The target is a transcriptional repressor from Sphingomonadales, or possibly one domain of it. Its binding site is formed mainly by two helices and the loop between them, where small hydrophobic residues lie among charged ones.

Target sequence: MVRAMTSWRSKPARRRNPQEIEALVLEAIAAADGPISAYDIADVTSRAGSPLVPNQVYRTLGRLIEQGRVQRIESLNAYLLRDNDADACMICNDCHRVRLFDVPELRAIMSRAAGAAGFSLEQHVIEIHGHCATCSADLHNSEPISRSKSTEDHHARQSG

Starting minibinder: MLSPEQRELVAESRRRAYAIMEILVEARVRAASGNGNDPELYRRLFRRRSRRVELFIRQVVRGL

The predicted pose of the binder on its target:
Amino acid sequence: MVRAMTSWRSKPARRRNPQEIEALVLEAIAAADGPISAYDIADVTSRAGSPLVPNQVYRTLGRLIEQGRVQRIESLNAYLLRDNDADACMICNDCHRVRLFDVPELRAIMSRAAGAAGFSLEQHVIEIHGHCATCSADLHNSEPISRSKSTEDHHARQSG
Amino acid sequence: MLSPEQRELVAESRRRAYAIMEILVEARVRAASGNGNDPELYRRLFRRRSRRVELFIRQVVRGL
């Protein structure tokens, strides 16, 4: 009888402590090229042999955010390692890359406004949407490599 | 300042992070192959992700 077991799926693991689960989530976030969703975190950790179910990932992300280790990009429903110096994140609507910026004057203004309103400002990151320089250059100056010059002599140039 | 147990945890974390990175890089290379093979794109992606993983490891060490 063929009872050979494939090792495609990892073996049932012992109960892992919260610190181990945190490390798995952080590893996926650190390895990602840009913001990564909770679903993709679960997917890549499972494919790497350390399976996580979505509920484990969400609980762990909550703890990591509370600890100041991870920040959520609300508009993308995705996560990055937290940059404590960043006051703003610039999100490209085309490629979804995120750039974090330190804007000390903004932080100072927001802290004063929060204090005047009776709040102690613990954290803020302003999400700003736009088009990154790479995508802006592609949209305005570059023709994509394309095989479809079927209707005219060539592409029209845009300003810039 | 790291105990032997802490050093082993960091080493395991590093190994897992690089395994995850290999999965993500391979997915990116496969997508690029659908649009044309670009070894230089692959090298740039790998180099960027390797640096990010090493920065993460430093953060883990600092948090211990």

The binder's first helix lies across target Glu27, Ala28, Ala31 and Val44, while its second reaches Leu26, Ala30, Leu81 and the loop at Ala32 and Asp33. All structures and binding outcomes here come from prediction rather than measurement. Each mutant is compared with the reference, the best design so far.

What V53K produces is much weaker predicted binding. Binder Val53 rests against target Ala31, whereas the lysine mutant finds no reliable placement on the target. A long, charged side chain is probably hard to accommodate against that small nonpolar patch.

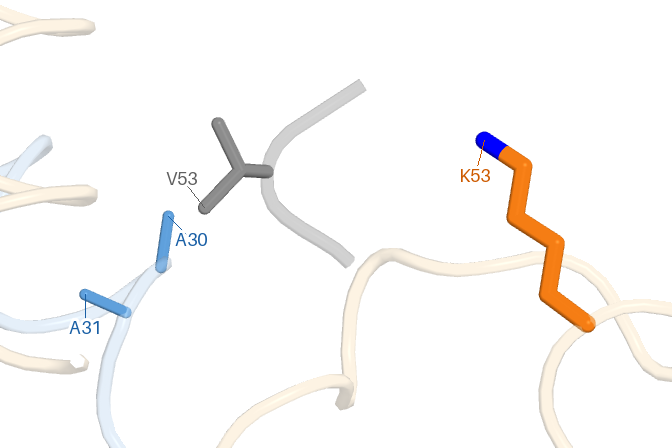
V53K overlaid on the earlier pose near target Ala30 and Ala31, with the old side chain gray, the new one orange and target residues blue. Throughout, dashed lines are the polar contacts of just the one model drawn; the discussion ignores those that don't recur across predictions.

Applied to the reference, I20F strongly favors binding in the model. Binder Ile20 contacts target Glu27, Ala28, Ala31 and Val44. As the pose shifts, phenylalanine gives up Ala31, keeps the others and adds Leu24, Thr45 and Ala48. The ring seems to fill the space between the two target helices more completely. This mutant becomes the reference.

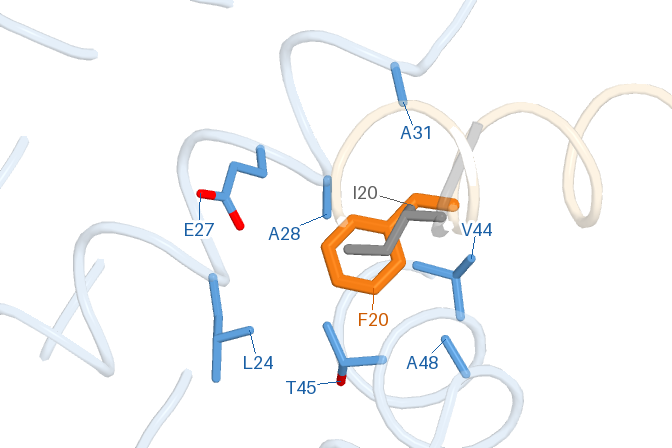
I20F among target Leu24, Glu27, Ala28, Ala31, Val44, Thr45 and Ala48.

When introduced into this binder, L9I is predicted to impair binding. Neither side chain makes a lasting target contact, yet the pose shifts. Binder Val53 leaves target Ala31, and the salt bridge to target Asp33 passes from binder Arg48 to Arg49, which also nears the target's positively charged Arg97. The effect looks indirect, perhaps because β-branched isoleucine suits a helix less well.

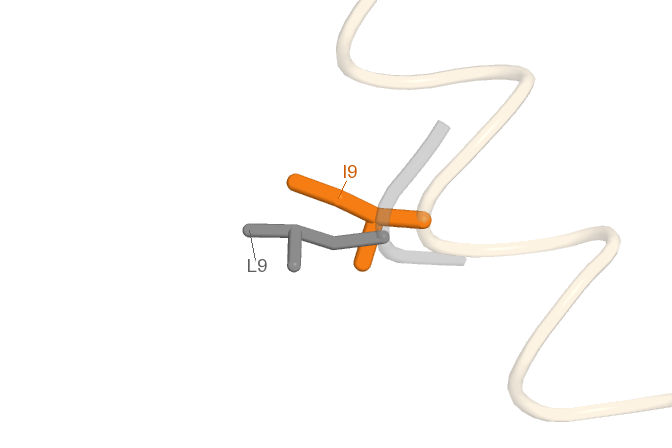
L9I, with no target residue close enough to draw.

I23F produces far weaker computed binding. Binder Ile23 fits against target Val44, Arg47 and Ala48, but with phenylalanine there is no dependable pose. Unlike neighboring position 20, this spot may lack room for a rigid ring.

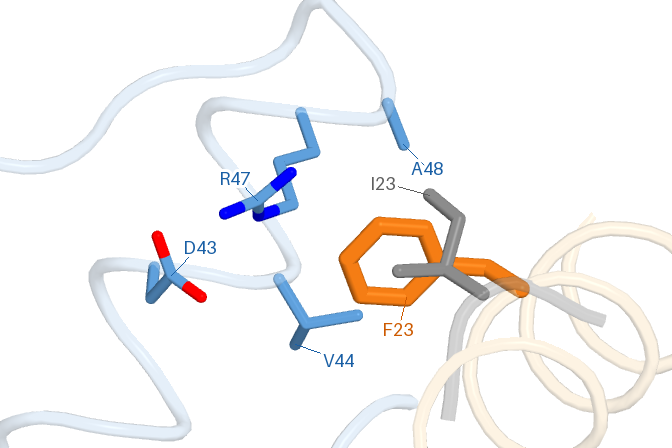
I23F overlaid on the earlier pose, beside target Asp43, Val44, Arg47 and Ala48.

In the model, A17Y strongly disfavors binding. Binder Ala17 sits against target Glu27, while tyrosine lies on Ala30 and Ala31 instead. The pose moves, and binder Arg48 and Val53 lose their respective contacts with target Asp33 and Ala31. I infer that the helices approach too closely here for so large a residue.

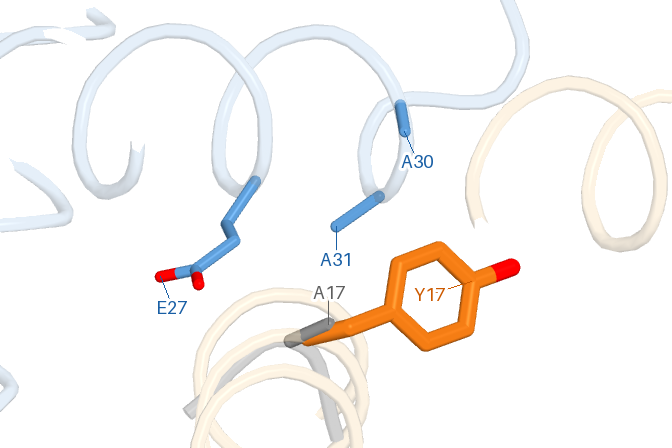
A17Y beside target Glu27, Ala30 and Ala31.

L41H is expected to impair binding severely. Neither leucine nor histidine at this second-helix position holds a contact with the target, yet the binder adopts a different pose. The contacts do not explain the loss, though a more polar residue might disturb the binder's own packing.

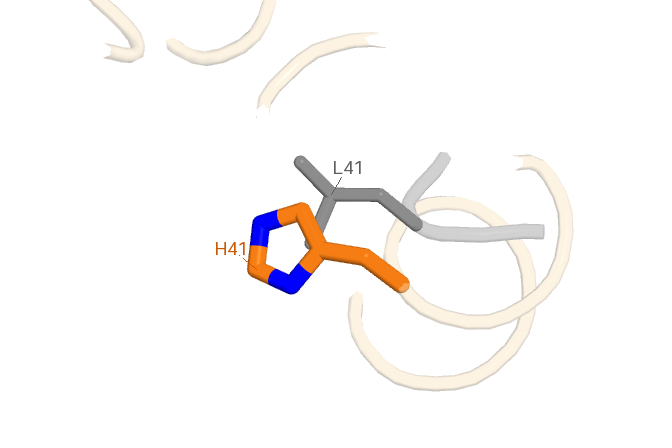
L41H with the old binder overlaid on the new pose and no target residue close enough to draw.

What R28A produces is much weaker modelled binding. In this reference, binder Arg28 forms a salt bridge with target Asp33, despite lying near target Arg97. Alanine cannot pair with the carboxylate, and the mutant has no well-defined pose. Losing that pairing is a plausible cause, although the arginine could also support the binder's fold.

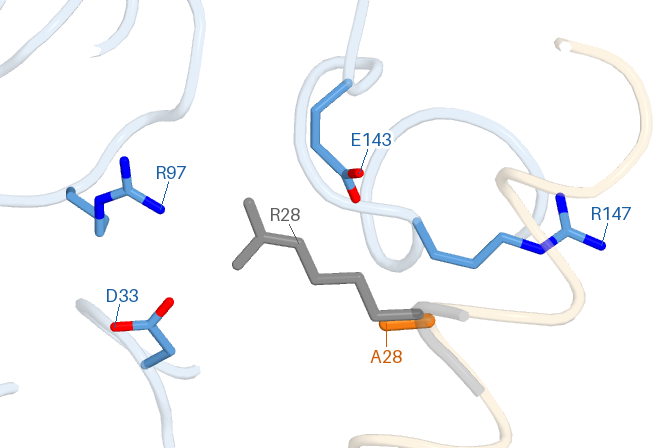
R28A overlaid on the earlier pose, with target Asp33, Arg97, Glu143 and Arg147.

Applied to the reference, A27R favors predicted binding. Binder Ala27 has no stable target contact, but arginine is long enough to form a salt bridge with target Asp43. That apparently outweighs both its proximity to target Arg47 and the loss of binder Val53's contact with Ala31. The mutant, carrying I20F and A27R, becomes the reference.

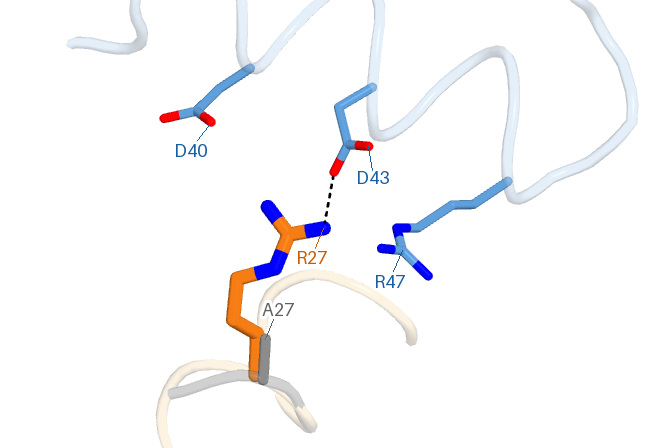
A27R near target Asp40, Asp43 and Arg47.

Introduced into this binder, F20W greatly impairs computed binding. Tryptophan touches the same target residues as phenylalanine, but binder Ala17 loses target Glu27, and binder Ile23 loses Val44 and Arg47. A new hydrogen bond from binder Arg28 to the backbone of target Cys95 does not compensate. The larger indole probably holds its neighbors off the surface, suggesting that this hollow best fits a single ring.

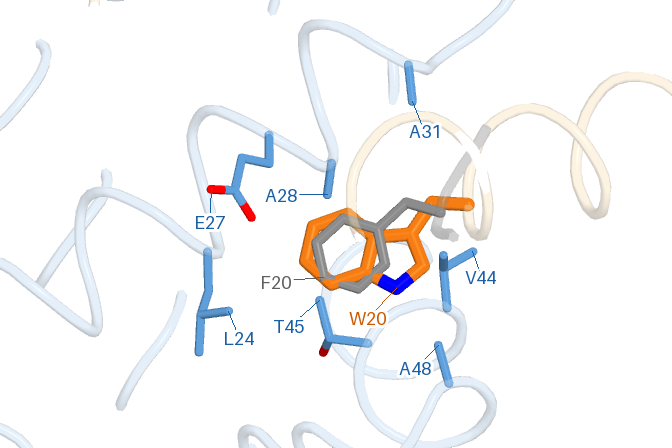
F20W among target Leu24, Glu27, Ala28, Ala31, Val44, Thr45 and Ala48.

L45H leaves predicted binding essentially unaltered. Binder Leu45 only grazes target Asp33, and histidine does the same, so the added polarity has little to act on. The reference stays.

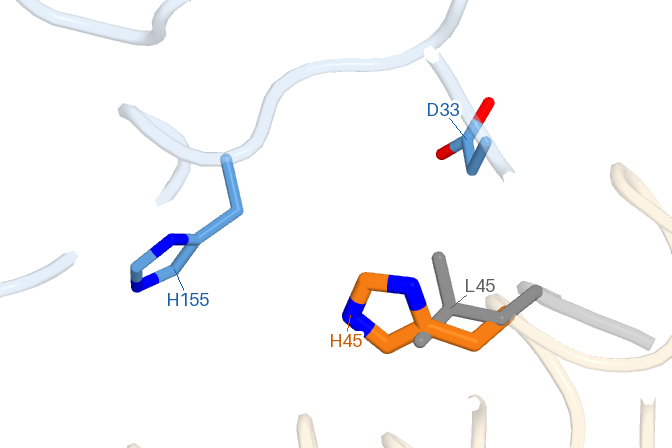
L45H with target Asp33 and His155.

L45A is about neutral for modelled binding. Shortening the side chain removes the faint contact with target Asp33, while binder Val53 regains target Ala31. Leucine's bulk seems to contribute little here, and the substitution is not kept.

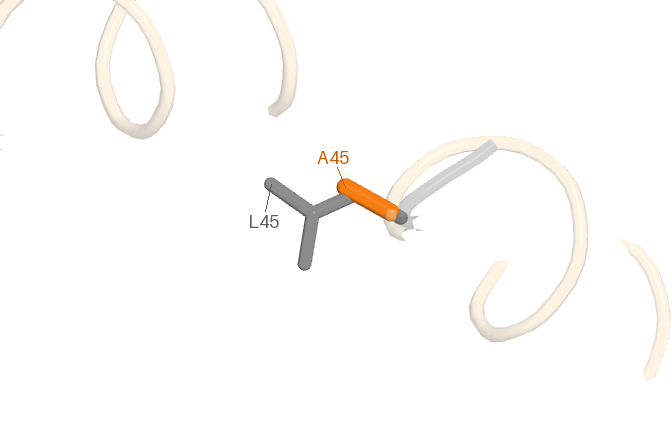
L45A with the old binder overlaid on the new pose and no target residue close enough to draw.

R49Q has no appreciable predicted effect on binding. Binder Arg49 lies against target Ala32 and Asp33. Glutamine keeps the Asp33 contact and hydrogen-bonds to the backbone of Ala31 and Ala32. Elsewhere, binder Arg28 regains a salt bridge with target Asp33, and Val53 again meets Ala31. These additions bring no net gain, perhaps because exposed polar groups interact about as well with water, and the reference stands.

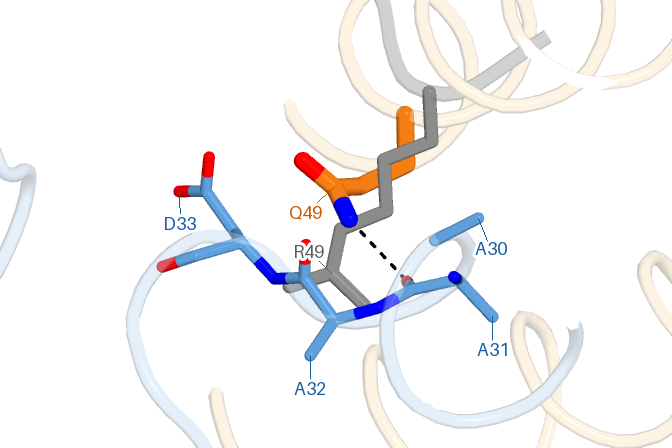
R49Q beside target Ala30, Ala31, Ala32 and Asp33.

What L45I produces is largely unchanged computed binding. Isoleucine sits more fully against target Asp33 than leucine does, but hydrocarbon presumably gains little from an acidic neighbor. Leucine is retained.

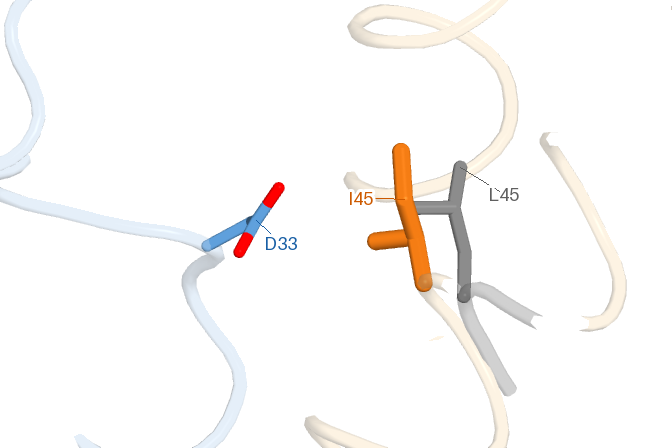
L45I beside target Asp33.

Applied to the reference, R16A is predicted to disfavor binding. Binder Arg16 both lies along target Glu27 and forms a salt bridge with it, whereas alanine merely brushes Glu27 and target Arg9. The pose shifts and binder Arg27 picks up a salt bridge with target Asp40, which apparently cannot replace the lost pairing.

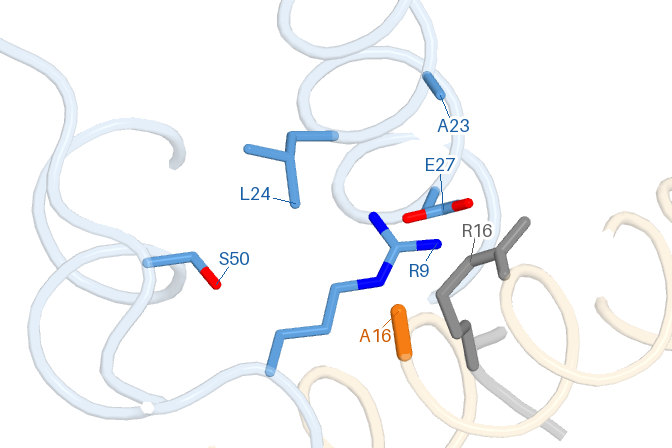
R16A with target Arg9, Ala23, Leu24, Glu27 and Ser50.

R52H has little effect on expected binding. Although binder Arg52 hydrogen-bonds to the backbone of target Ala32 in the starting design, it now only skims Ala30 and Gly34. Histidine keeps a faint contact with Ala30, and binder Arg27 gains a salt bridge to target Asp40. The position looks peripheral in this pose, and arginine stays.

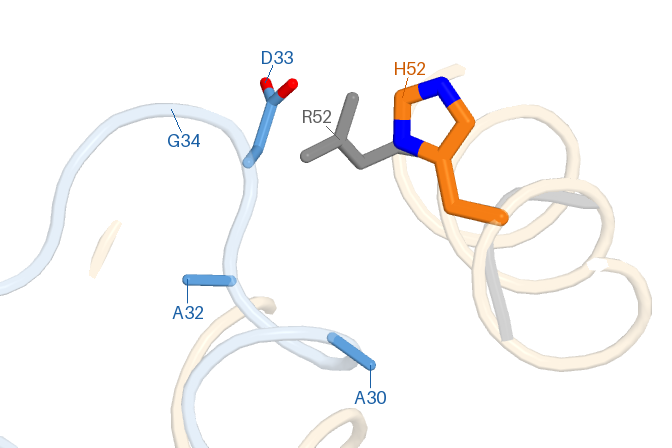
R52H near target Ala30, Ala32, Asp33 and Gly34.

R49K yields much the same predicted binding. Lysine preserves the binder's positive charge and its contact with target Asp33, but no longer reaches Ala32. Together with the glutamine mutant, this suggests that several long polar side chains serve equally well. The reference is unchanged.

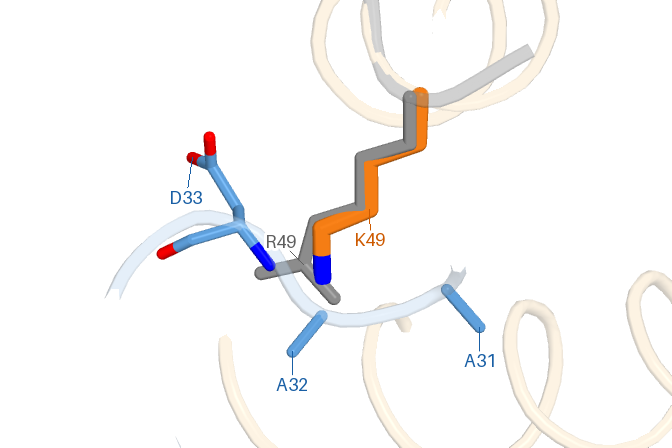
R49K beside target Ala31, Ala32 and Asp33.

In the model, F56Y is roughly binding-neutral. Either ring at this binder position covers target Leu26, Glu27, Ala30 and Leu81. The hydroxyl gains no evident partner and seems simply to be tolerated, so phenylalanine remains.

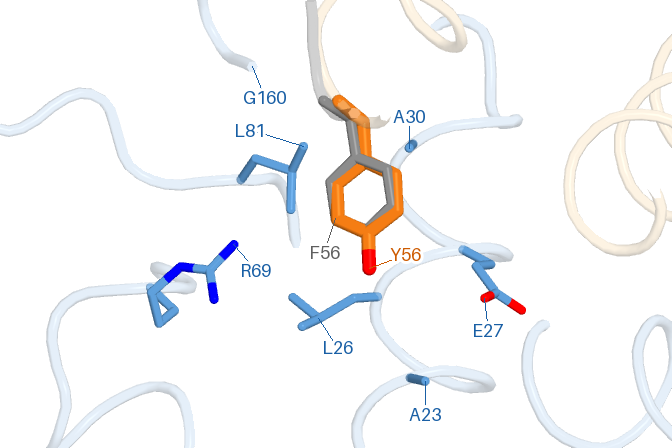
F56Y with target Leu26, Glu27, Ala30 and Leu81 among the surrounding residues.

When introduced into this binder, A17P sharply impairs predicted binding. Alanine rests on target Glu27, but the proline mutant settles into no trustworthy pose. Proline lacks the amide hydrogen needed in mid-helix and probably distorts the main binding helix. As with tyrosine, the close fit that alanine allows appears to be lost.

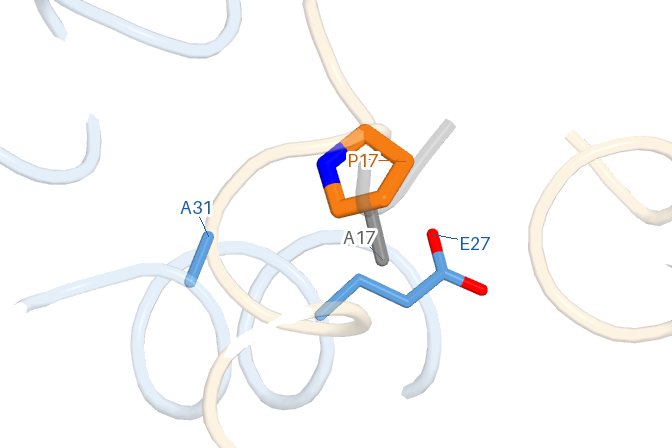
A17P overlaid on the earlier pose, near target Glu27 and Ala31.

The best design overall carries I20F and A27R. Its predicted binding is far better than that of the starting binder, and its interface is modelled with confidence.

Final minibinder: MLSPEQRELVAESRRRAYAFMEILVERRVRAASGNGNDPELYRRLFRRRSRRVELFIRQVVRGL

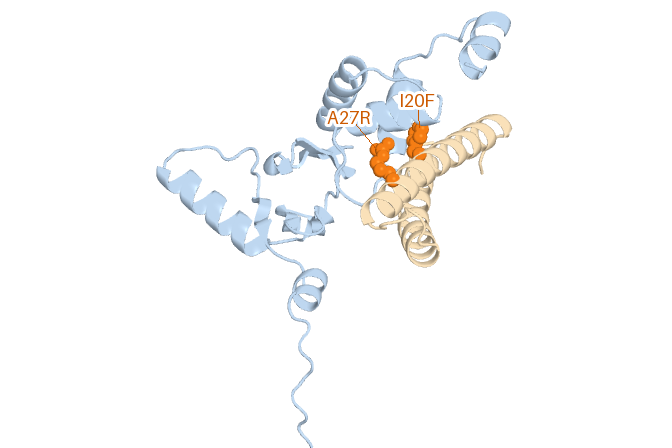
The final complex, with the target pale blue, the binder pale orange and side chains that differ from the start as orange spheres.

The predictions favor a binder helix that fits closely against the target's two helices. At binder position 20, phenylalanine fills the hollow around target Leu24, Ala28, Val44, Thr45 and Ala48 better than isoleucine or tryptophan. Around it, the preference is for a small, helix-friendly alanine at 17 and isoleucine rather than a ring at 23. Binder Met21 and Leu24, which were not varied, cover target Ala31, and either phenylalanine or tyrosine at 56 suits the patch at target Leu26 and Leu81.

Around this core, the predictions favor arginines that reach the target's acids: binder Arg16 to Glu27 and Arg27 to Asp43. Binder Arg48 pairs with target Asp33 in the final model, and Arg28, which does so in some models, is also worth keeping. Binder positions 45, 49 and 52 accept the substitutions tried without gain. The changes to avoid are extra bulk at 17 or 23, tryptophan at 20, proline at 17, lysine at 53 and alanine at 16 or 28. Isoleucine at 9 and histidine at 41 are disfavored too, even though neither position steadily touches the target.